Q: The target is a Crp-like helix-turn-helix domain protein from Hyphomicrobiales, possibly just one domain of it.

Target sequence: MHIHERLARWLLMSHDRVDGDEIILTHDFIALMLGVRRPSITTGLHLLEGKKLVRSERGRITIRDRRGLEDFAGEAYGKPEEEYSQLFGPQN

Starting nanobody sequence: QVQLQESGGGLVQAGGSLRLSCAASGRTSILNAMGWFRQAPGKEREFVTAISLRDPSTNYADSVKGRFTISRDNAKNTAYLQMNSLKPEDTAVYYCAGTKSSYLGISELYFYWGQGTQVTVSS

Here is the predicted structure of the unmutated complex.
Amino acid sequence: MHIHERLARWLLMSHDRVDGDEIILTHDFIALMLGVRRPSITTGLHLLEGKKLVRSERGRITIRDRRGLEDFAGEAYGKPEEEYSQLFGPQN
Amino acid sequence: QVQLQESGGGLVQAGGSLRLSCAASGRTSILNAMGWFRQAPGKEREFVTAISLRDPSTNYADSVKGRFTISRDNAKNTAYLQMNSLKPEDTAVYYCAGTKSSYLGISELYFYWGQGTQVTVSS
Repeated sequence: MHIHERLARWLLMSHDRVDGDEIILTHDFIALMLGVRRPSITTGLHLLEGKKLVRSERGRITIRDRRGLEDFAGEAYGKPEEEYSQLFGPQN
Repeated sequence: QVQLQESGGGLVQAGGSLRLSCAASGRTSILNAMGWFRQAPGKEREFVTAISLRDPSTNYADSVKGRFTISRDNAKNTAYLQMNSLKPEDTAVYYCAGTKSSYLGISELYFYWGQGTQVTVSS
């Protein structure tokens, strides 16, 4: 799974858990959570922004096209969560 | 904020019918789909059905196909579940749920939940 698809997946999971379309986070925090260098996150966000899937501002990422972002993530989003639940069951 | 409120639950004889409603309020434009889940005592919550709010797509669990029908009225921000040919094993608390995702049948992607309404089907 490529880093830009992992970034897209992470944004989708974050979007699922916030009210609205804005994710209040820094590039450093995302880099930490994904285990990559900050420039990799900055490059990935520029790519997604160029595709008009998100808008990236200081401290804020806005989801512009949710379906498009899901298409970009492909099997990186949704399927890992479903497969985890099927293999291990719900965690208490 | 999105709030979901179920109504229409109750007691019904086996073979009977019941219609559930789920009204969505608040920032409902963020939802891509609404659906229904159910949980019987001592069992895990299970997916029943869902309907896209943006196209005609629906998804039904095998156990309810042909007996249950989901529909929607976007003007009222409301989803409906028509339950026909009810069986005692349909007895459960029914939860309305919503998702921002386009994947209707992946239960883990539903993050908006109602309080639940009891459906009891007697023999």

A: All structures and outcomes here come from computational prediction, not measurement, and real binding may differ.

Q: Numbering each chain sequentially, what does p.Arg27Leu do in the nanobody's CDR1?

A: It ranks about level with the starting design, which remains the parent sequence. Arg27 rests against Gly20 in a target loop, whereas leucine only grazes it. Binder residues Glu108 and Leu109 pick up contact with target Glu81, which may offset that loss.

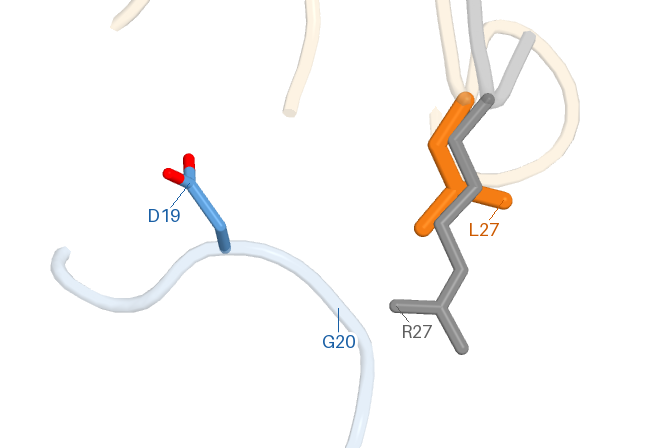
Binder p.Arg27Leu near target Asp19 and Gly20, with the old side chain gray, the new one orange and target residues blue. In every panel, a dashed line is a polar contact in that particular model; the text follows the consensus of the predictions, so the two can differ.

Q: What about p.Leu109Ile with p.Tyr112Ile, in CDR3?

A: The variant ranks far worse and is dropped. In the parent sequence, Leu109 lies against target Tyr77, and Tyr112 brushes target Asp16 and Val18. The variant has no reliable placement, so neither isoleucine can be singled out.

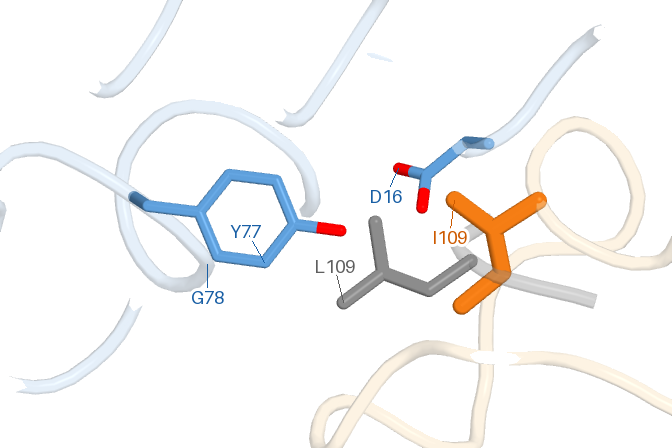
Binder p.Leu109Ile near target Asp16, Tyr77 and Gly78.

Q: And p.Tyr103Arg with p.Phe111Tyr, also in CDR3?

A: This pair comes out behind in the prediction. Tyr103 originally meets target Tyr77, while Phe111 covers Asp16 and Arg17 on a target helix. Both substitutions add polarity where a ring makes contact, which may be costly, but the resulting complex is too uncertain to say.

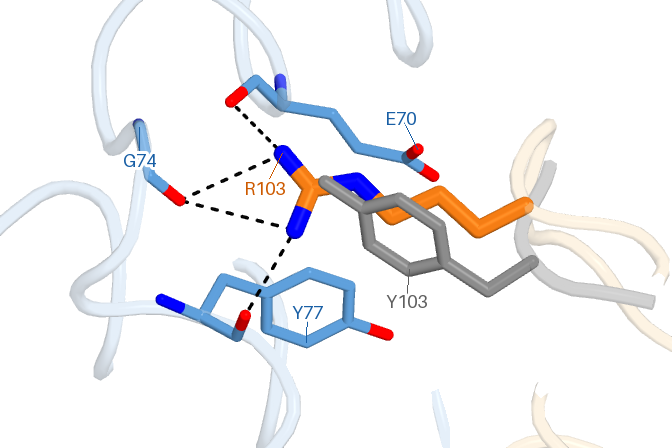
Binder p.Tyr103Arg near target Glu70, Gly74 and Tyr77.

Q: How does p.Lys100Leu fare in CDR3?

A: It is predicted to weaken binding greatly. Lys100 lies along target His15 and hydrogen-bonds to the backbone of His15, Val18 and Gly20, where a helix runs into a loop. Leucine's side chain cannot donate hydrogen bonds, which probably explains why no convincing complex emerges.

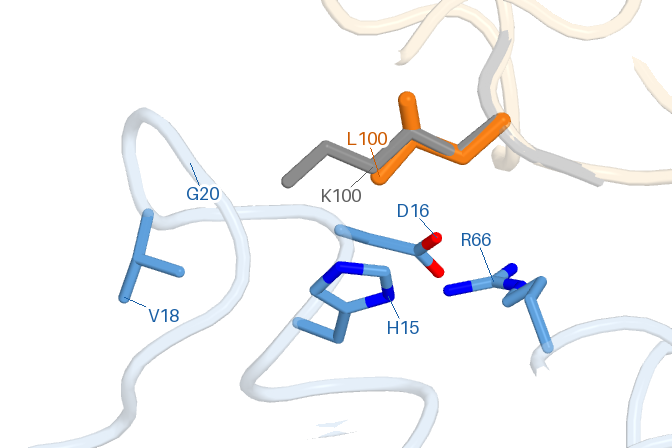
Binder p.Lys100Leu overlaid on the parent's pose, near target His15, Val18 and Gly20.

Q: What happens with p.Tyr103Phe?

A: It ranks better and becomes the parent sequence. Without its hydroxyl, the ring keeps target Tyr77 and also reaches Gly78, suggesting that this patch suits a nonpolar ring. Binder Ser101 trades a hydrogen bond to target Glu70 for contact with Tyr77, and binder Ile106 and Leu109 settle against target Glu81.

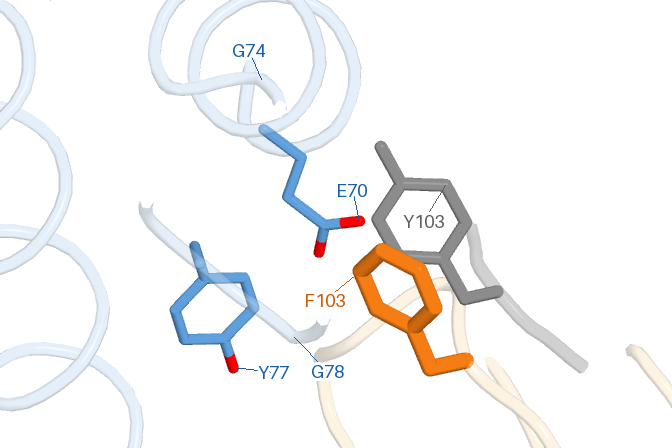
Binder p.Tyr103Phe near target Glu70, Tyr77 and Gly78.

Q: What does p.Ser102Thr do together with p.Phe103Val?

A: The combination is computed to be unfavorable. Threonine preserves serine's hydrogen bonds to target Glu70 and its contact with Arg67, but valine only skims Glu70 and Tyr77 where phenylalanine covered Tyr77 and Gly78. Losing the ring is the likelier cost, and a salt bridge gained between binder Asp55 in CDR2 and target Arg67 does not rescue the variant.

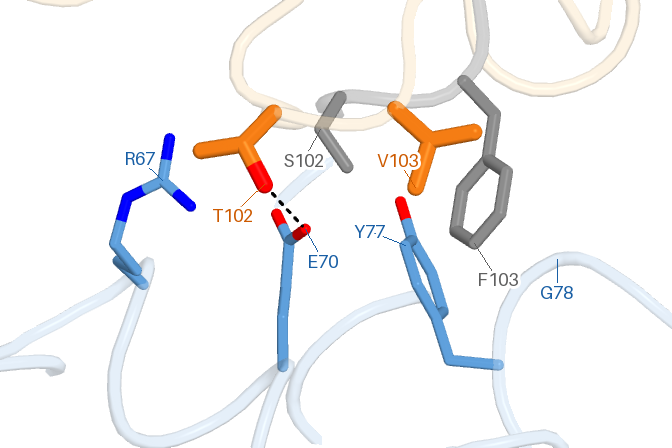
Binder p.Ser102Thr and p.Phe103Val near target Arg67, Glu70, Tyr77 and Gly78.

Q: How does p.Tyr112Gln compare?

A: It falls far behind in the prediction. In this parent sequence, Tyr112 hydrogen-bonds to the backbone of target Val18, and with glutamine no dependable binding mode appears. Glutamine can form hydrogen bonds too, so tyrosine's reach or rigid ring may be what matters.

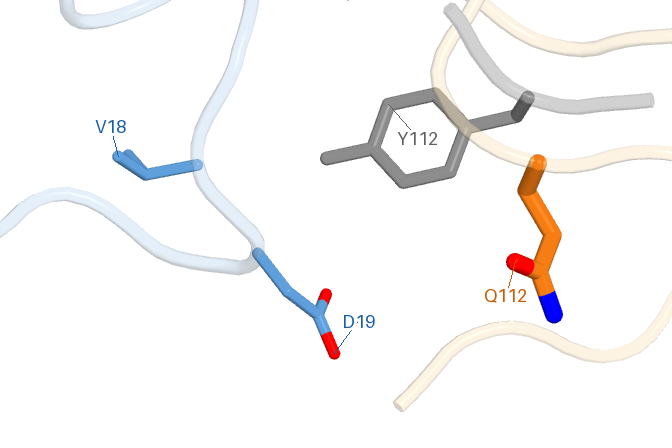
Binder p.Tyr112Gln near target Val18 and Asp19.

Q: And p.Phe103Pro?

A: Proline ranks worse. It gives up the ring's contacts with target Tyr77 and Gly78 and hardly reaches Glu70. Binder Ser101 gains hydrogen bonds to target Arg66 and Tyr77, while binder Leu109 leaves target Glu81. As with valine, a small nonpolar residue seems unable to fill the ring's place.

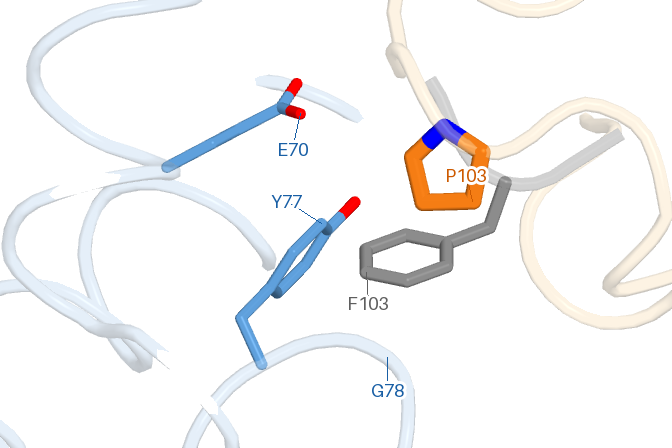
Binder p.Phe103Pro near target Glu70, Tyr77 and Gly78.

Q: What comes of p.Arg27Lys with p.Ser101Gly?

A: Together they are predicted to weaken binding. In the parent sequence, Arg27 forms a salt bridge with target Asp21, and Ser101 sits against target Tyr77. Lysine keeps the charge, while glycine removes a side chain and could loosen CDR3, but the variant's position is too uncertain to apportion the loss.

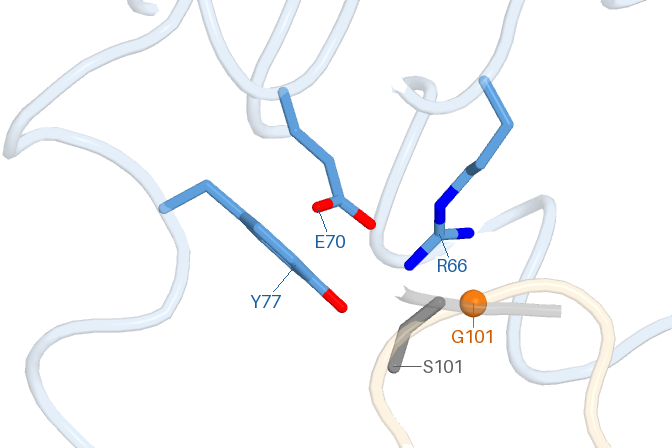
Binder p.Ser101Gly near target Arg66, Glu70 and Tyr77.

Q: What about p.Gly105Thr with p.Glu108Thr, in CDR3?

A: This variant comes out ahead in the prediction, and both threonines are carried forward. Position 105 has no consistent target contact before or after, and Thr108 touches target Glu81 less than glutamate did. Binder Ser101 and Ile106 also lose contact with target Tyr77 and Gly78, respectively. The contacts do not explain the gain, though removing a negative charge beside Glu81 or stiffening the loop might.

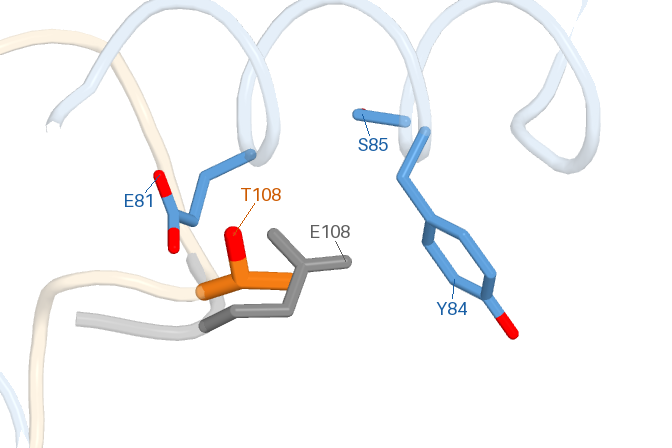
Binder p.Glu108Thr near target Glu81, Tyr84 and Ser85.

Q: What is the effect of p.Phe111Trp?

A: It is computed to be strongly unfavorable. Tryptophan lies on target Asp16 and Arg17 just as phenylalanine does, and binder Tyr112 even gains a hydrogen bond to target Asp19. The larger ring may fit poorly, but the contacts show no clear cause.

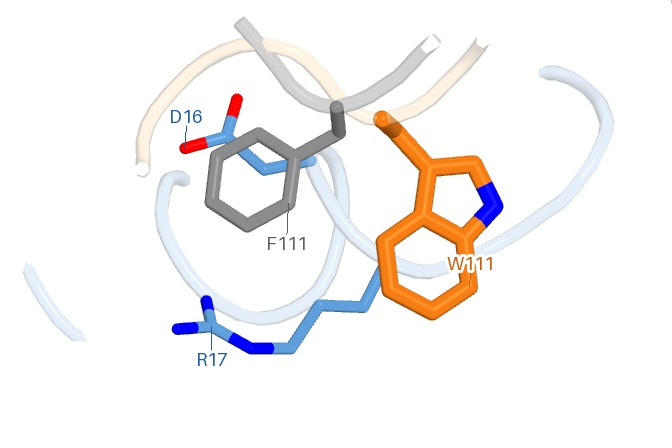
Binder p.Phe111Trp near target Asp16 and Arg17.

Q: And p.Ile30Leu in CDR1, with p.Ser101Glu?

A: The pair ranks far worse. Ile30 had rested on target Gly20, with Ser101 lightly touching target Arg66, Glu70 and Tyr77, and the variant finds no trustworthy pose. Glutamate could crowd that spot or repel Glu70, although the leucine may contribute as well.

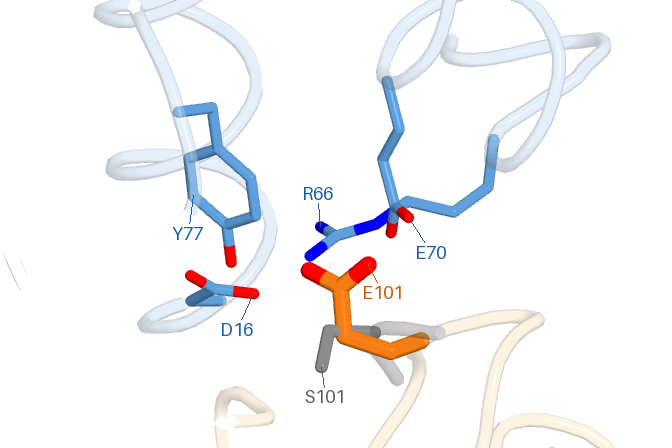
Binder p.Ser101Glu overlaid on the parent's pose, near target Asp16, Arg66, Glu70 and Tyr77.

Q: How do p.Lys100Asp and p.Thr108Val fare together?

A: They come out far behind in the prediction, with no well-defined complex. Thr108 only brushes target Glu81, whereas Lys100 bonds to the backbone of target His15, Val18 and Gly20. Aspartate is the stronger suspect, since a short, negative side chain is a poor partner for backbone carbonyl oxygens.

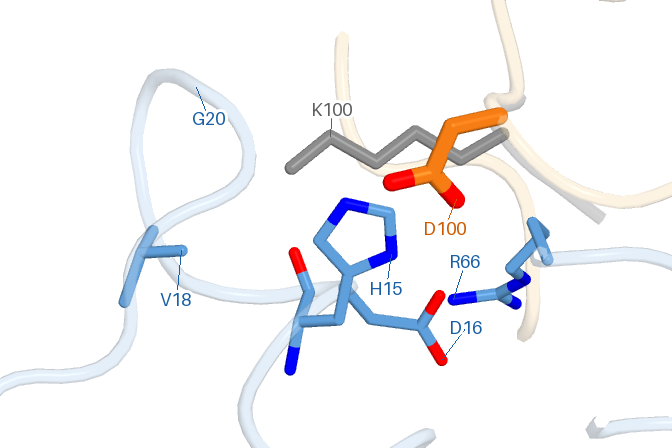
Binder p.Lys100Asp overlaid on the parent's pose, near target His15, Val18 and Gly20.

Q: What does p.Leu109Ala do?

A: It is predicted to strengthen binding and joins the parent sequence. Leucine lay against target Tyr77 and Glu81, while alanine touches Asp16. The smaller side chain may let the binder reseat: its Ser101 and Thr105 gain hydrogen bonds to target Tyr77 and Glu82, respectively, and its Arg27 swaps contact with target Gly20 for a salt bridge to Asp21. In exchange, binder Phe111 leaves target Asp16, and binder Tyr112 loses its bond to target Val18.

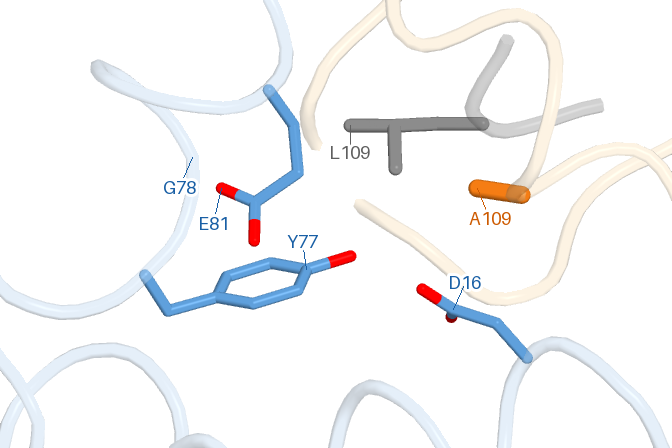
Binder p.Leu109Ala near target Asp16, Tyr77, Gly78 and Glu81.

Q: What about p.Ser102Arg with p.Ser107Tyr, in CDR3?

A: The variant ranks better, and both substitutions are kept. Arg102 retains serine's backbone hydrogen bond to target Glu70 and forms salt bridges with Glu70 and Asp71, despite the like charge of target Arg67 nearby. Tyr107 retains the backbone bond to target Ser85, adds a hydrogen bond to Gln86, and spreads over Ser85, Gly89 and Pro90. Binder Thr105 also gains a backbone bond to target Glu82. Either substitution, or both, could account for the improvement.

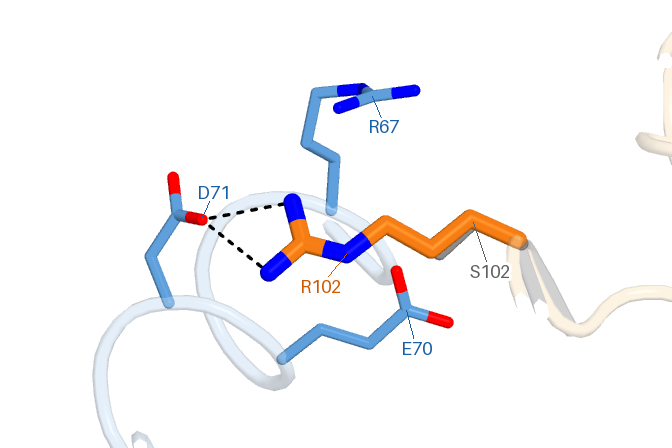
Binder p.Ser102Arg near target Arg67, Glu70 and Asp71.

Q: And p.Lys100Trp with p.Tyr107Thr?

A: These are computed to be highly unfavorable, leaving no credible placement. Tryptophan is bulky and cannot reproduce lysine's bonds to the target backbone at His15, Val18 and Gly20. Threonine lacks the ring that covered target Gly89 and Pro90, so both changes may hurt.

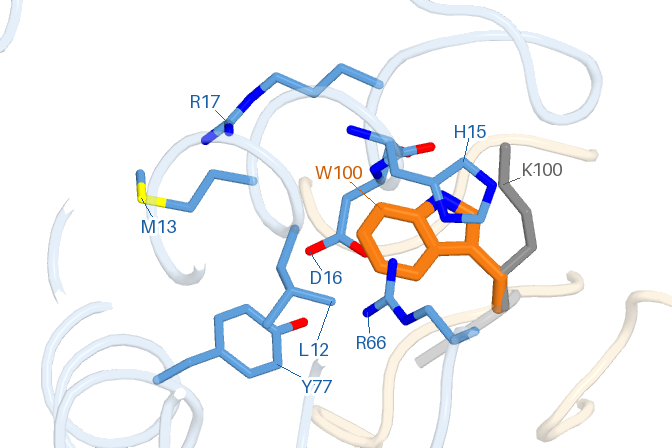
Binder p.Lys100Trp overlaid on the parent's pose, near target His15, Asp16, Arg66 and Tyr77.

Q: How does p.Tyr107His do?

A: It comes out behind in the prediction. Histidine keeps the backbone bond to target Ser85 and still touches Ser85 and Pro90, but loses Gly89 and the hydrogen bond to Gln86. Binder Thr105 also loses its backbone bond to target Glu82. Tyrosine's longer reach and hydroxyl therefore appear useful.

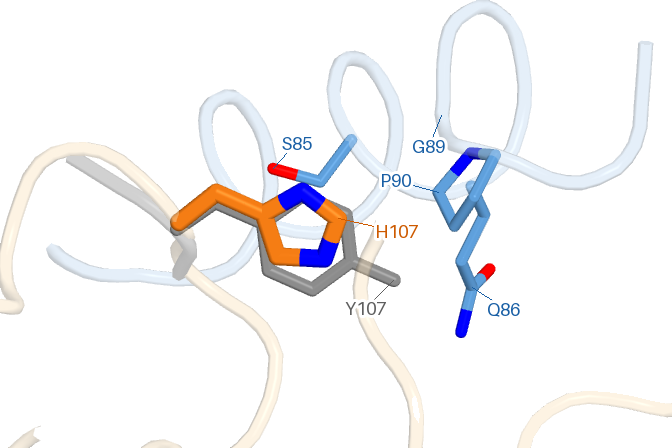
Binder p.Tyr107His near target Ser85, Gln86, Gly89 and Pro90.

Q: What happens with p.Arg102Glu and p.Tyr112Phe?

A: This variant ranks far worse. Glu102 pairs with target Arg67 but gives up arginine's bonds to Glu70 and Asp71. Tyr112 had rested on target Asp19, hydrogen-bonding to it and to the backbone of Gly20, whereas phenylalanine only grazes Val18 and Asp19. Binder Ile30 also leaves target Gly20, and binder Thr105 loses its backbone bond to target Glu82. The charge reversal and the missing hydroxyl are both plausible causes.

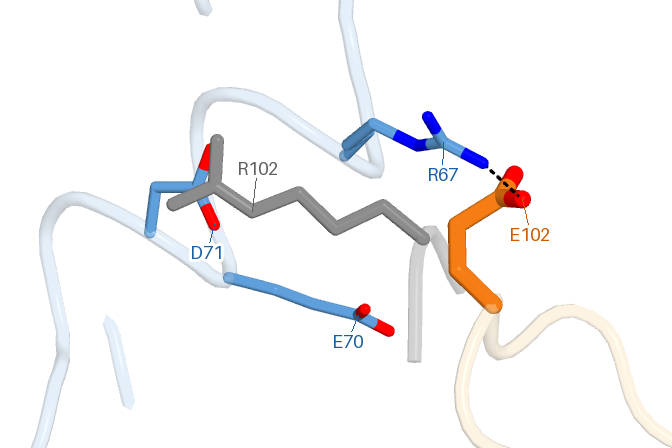
Binder p.Arg102Glu near target Arg67, Glu70 and Asp71.

Q: Which design is best overall?

A: The one carrying p.Ser102Arg, p.Tyr103Phe, p.Gly105Thr, p.Ser107Tyr, p.Glu108Thr and p.Leu109Ala ranks far better than the start, with a confidently predicted interface.

Final sequence: QVQLQESGGGLVQAGGSLRLSCAASGRTSILNAMGWFRQAPGKEREFVTAISLRDPSTNYADSVKGRFTISRDNAKNTAYLQMNSLKPEDTAVYYCAGTKSRFLTIYTAYFYWGQGTQVTVSS

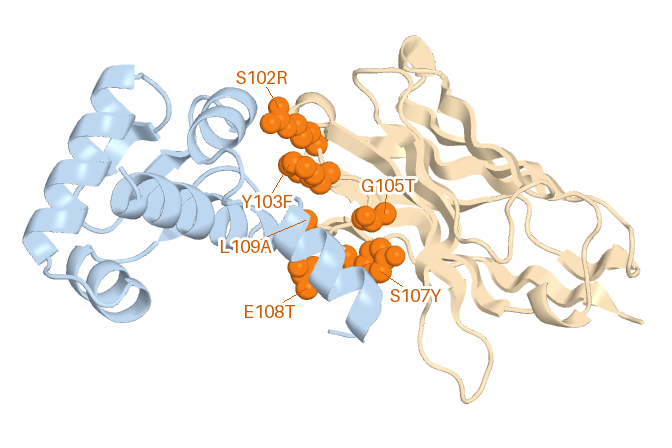
The final complex, with the target pale blue, the binder pale orange and side chains that differ from the start as orange spheres.

Q: What does this target want from a binder?

A: The predictions favor an interface carried mostly by CDR3. At one side, they favor Lys100 donating hydrogen bonds to the target backbone at His15, Val18 and Gly20, Phe111 lying over target Arg17 to Asp19, and Tyr112 bonding to target Asp19 and Gly20. In the middle, they favor a nonpolar ring, Phe103, against target Tyr77 and Gly78, with little bulk at binder position 109. At the other side, they favor Tyr107 reaching from target Ser85 to Pro90.

Arg102 facing target Glu70 and Asp71 also appears suitable, as do threonines at binder positions 105 and 108, which in the final design hydrogen-bond to target Glu82 and Arg17, respectively. The support for each is less direct because they arrive in paired substitutions.

In the binder, the predictions argue against replacing Lys100 or Tyr112, enlarging Phe111, or shrinking the rings at 103 and 107. More tentatively, they disfavor acidic side chains at positions 100 to 102, which face backbone carbonyls and acidic residues of the target.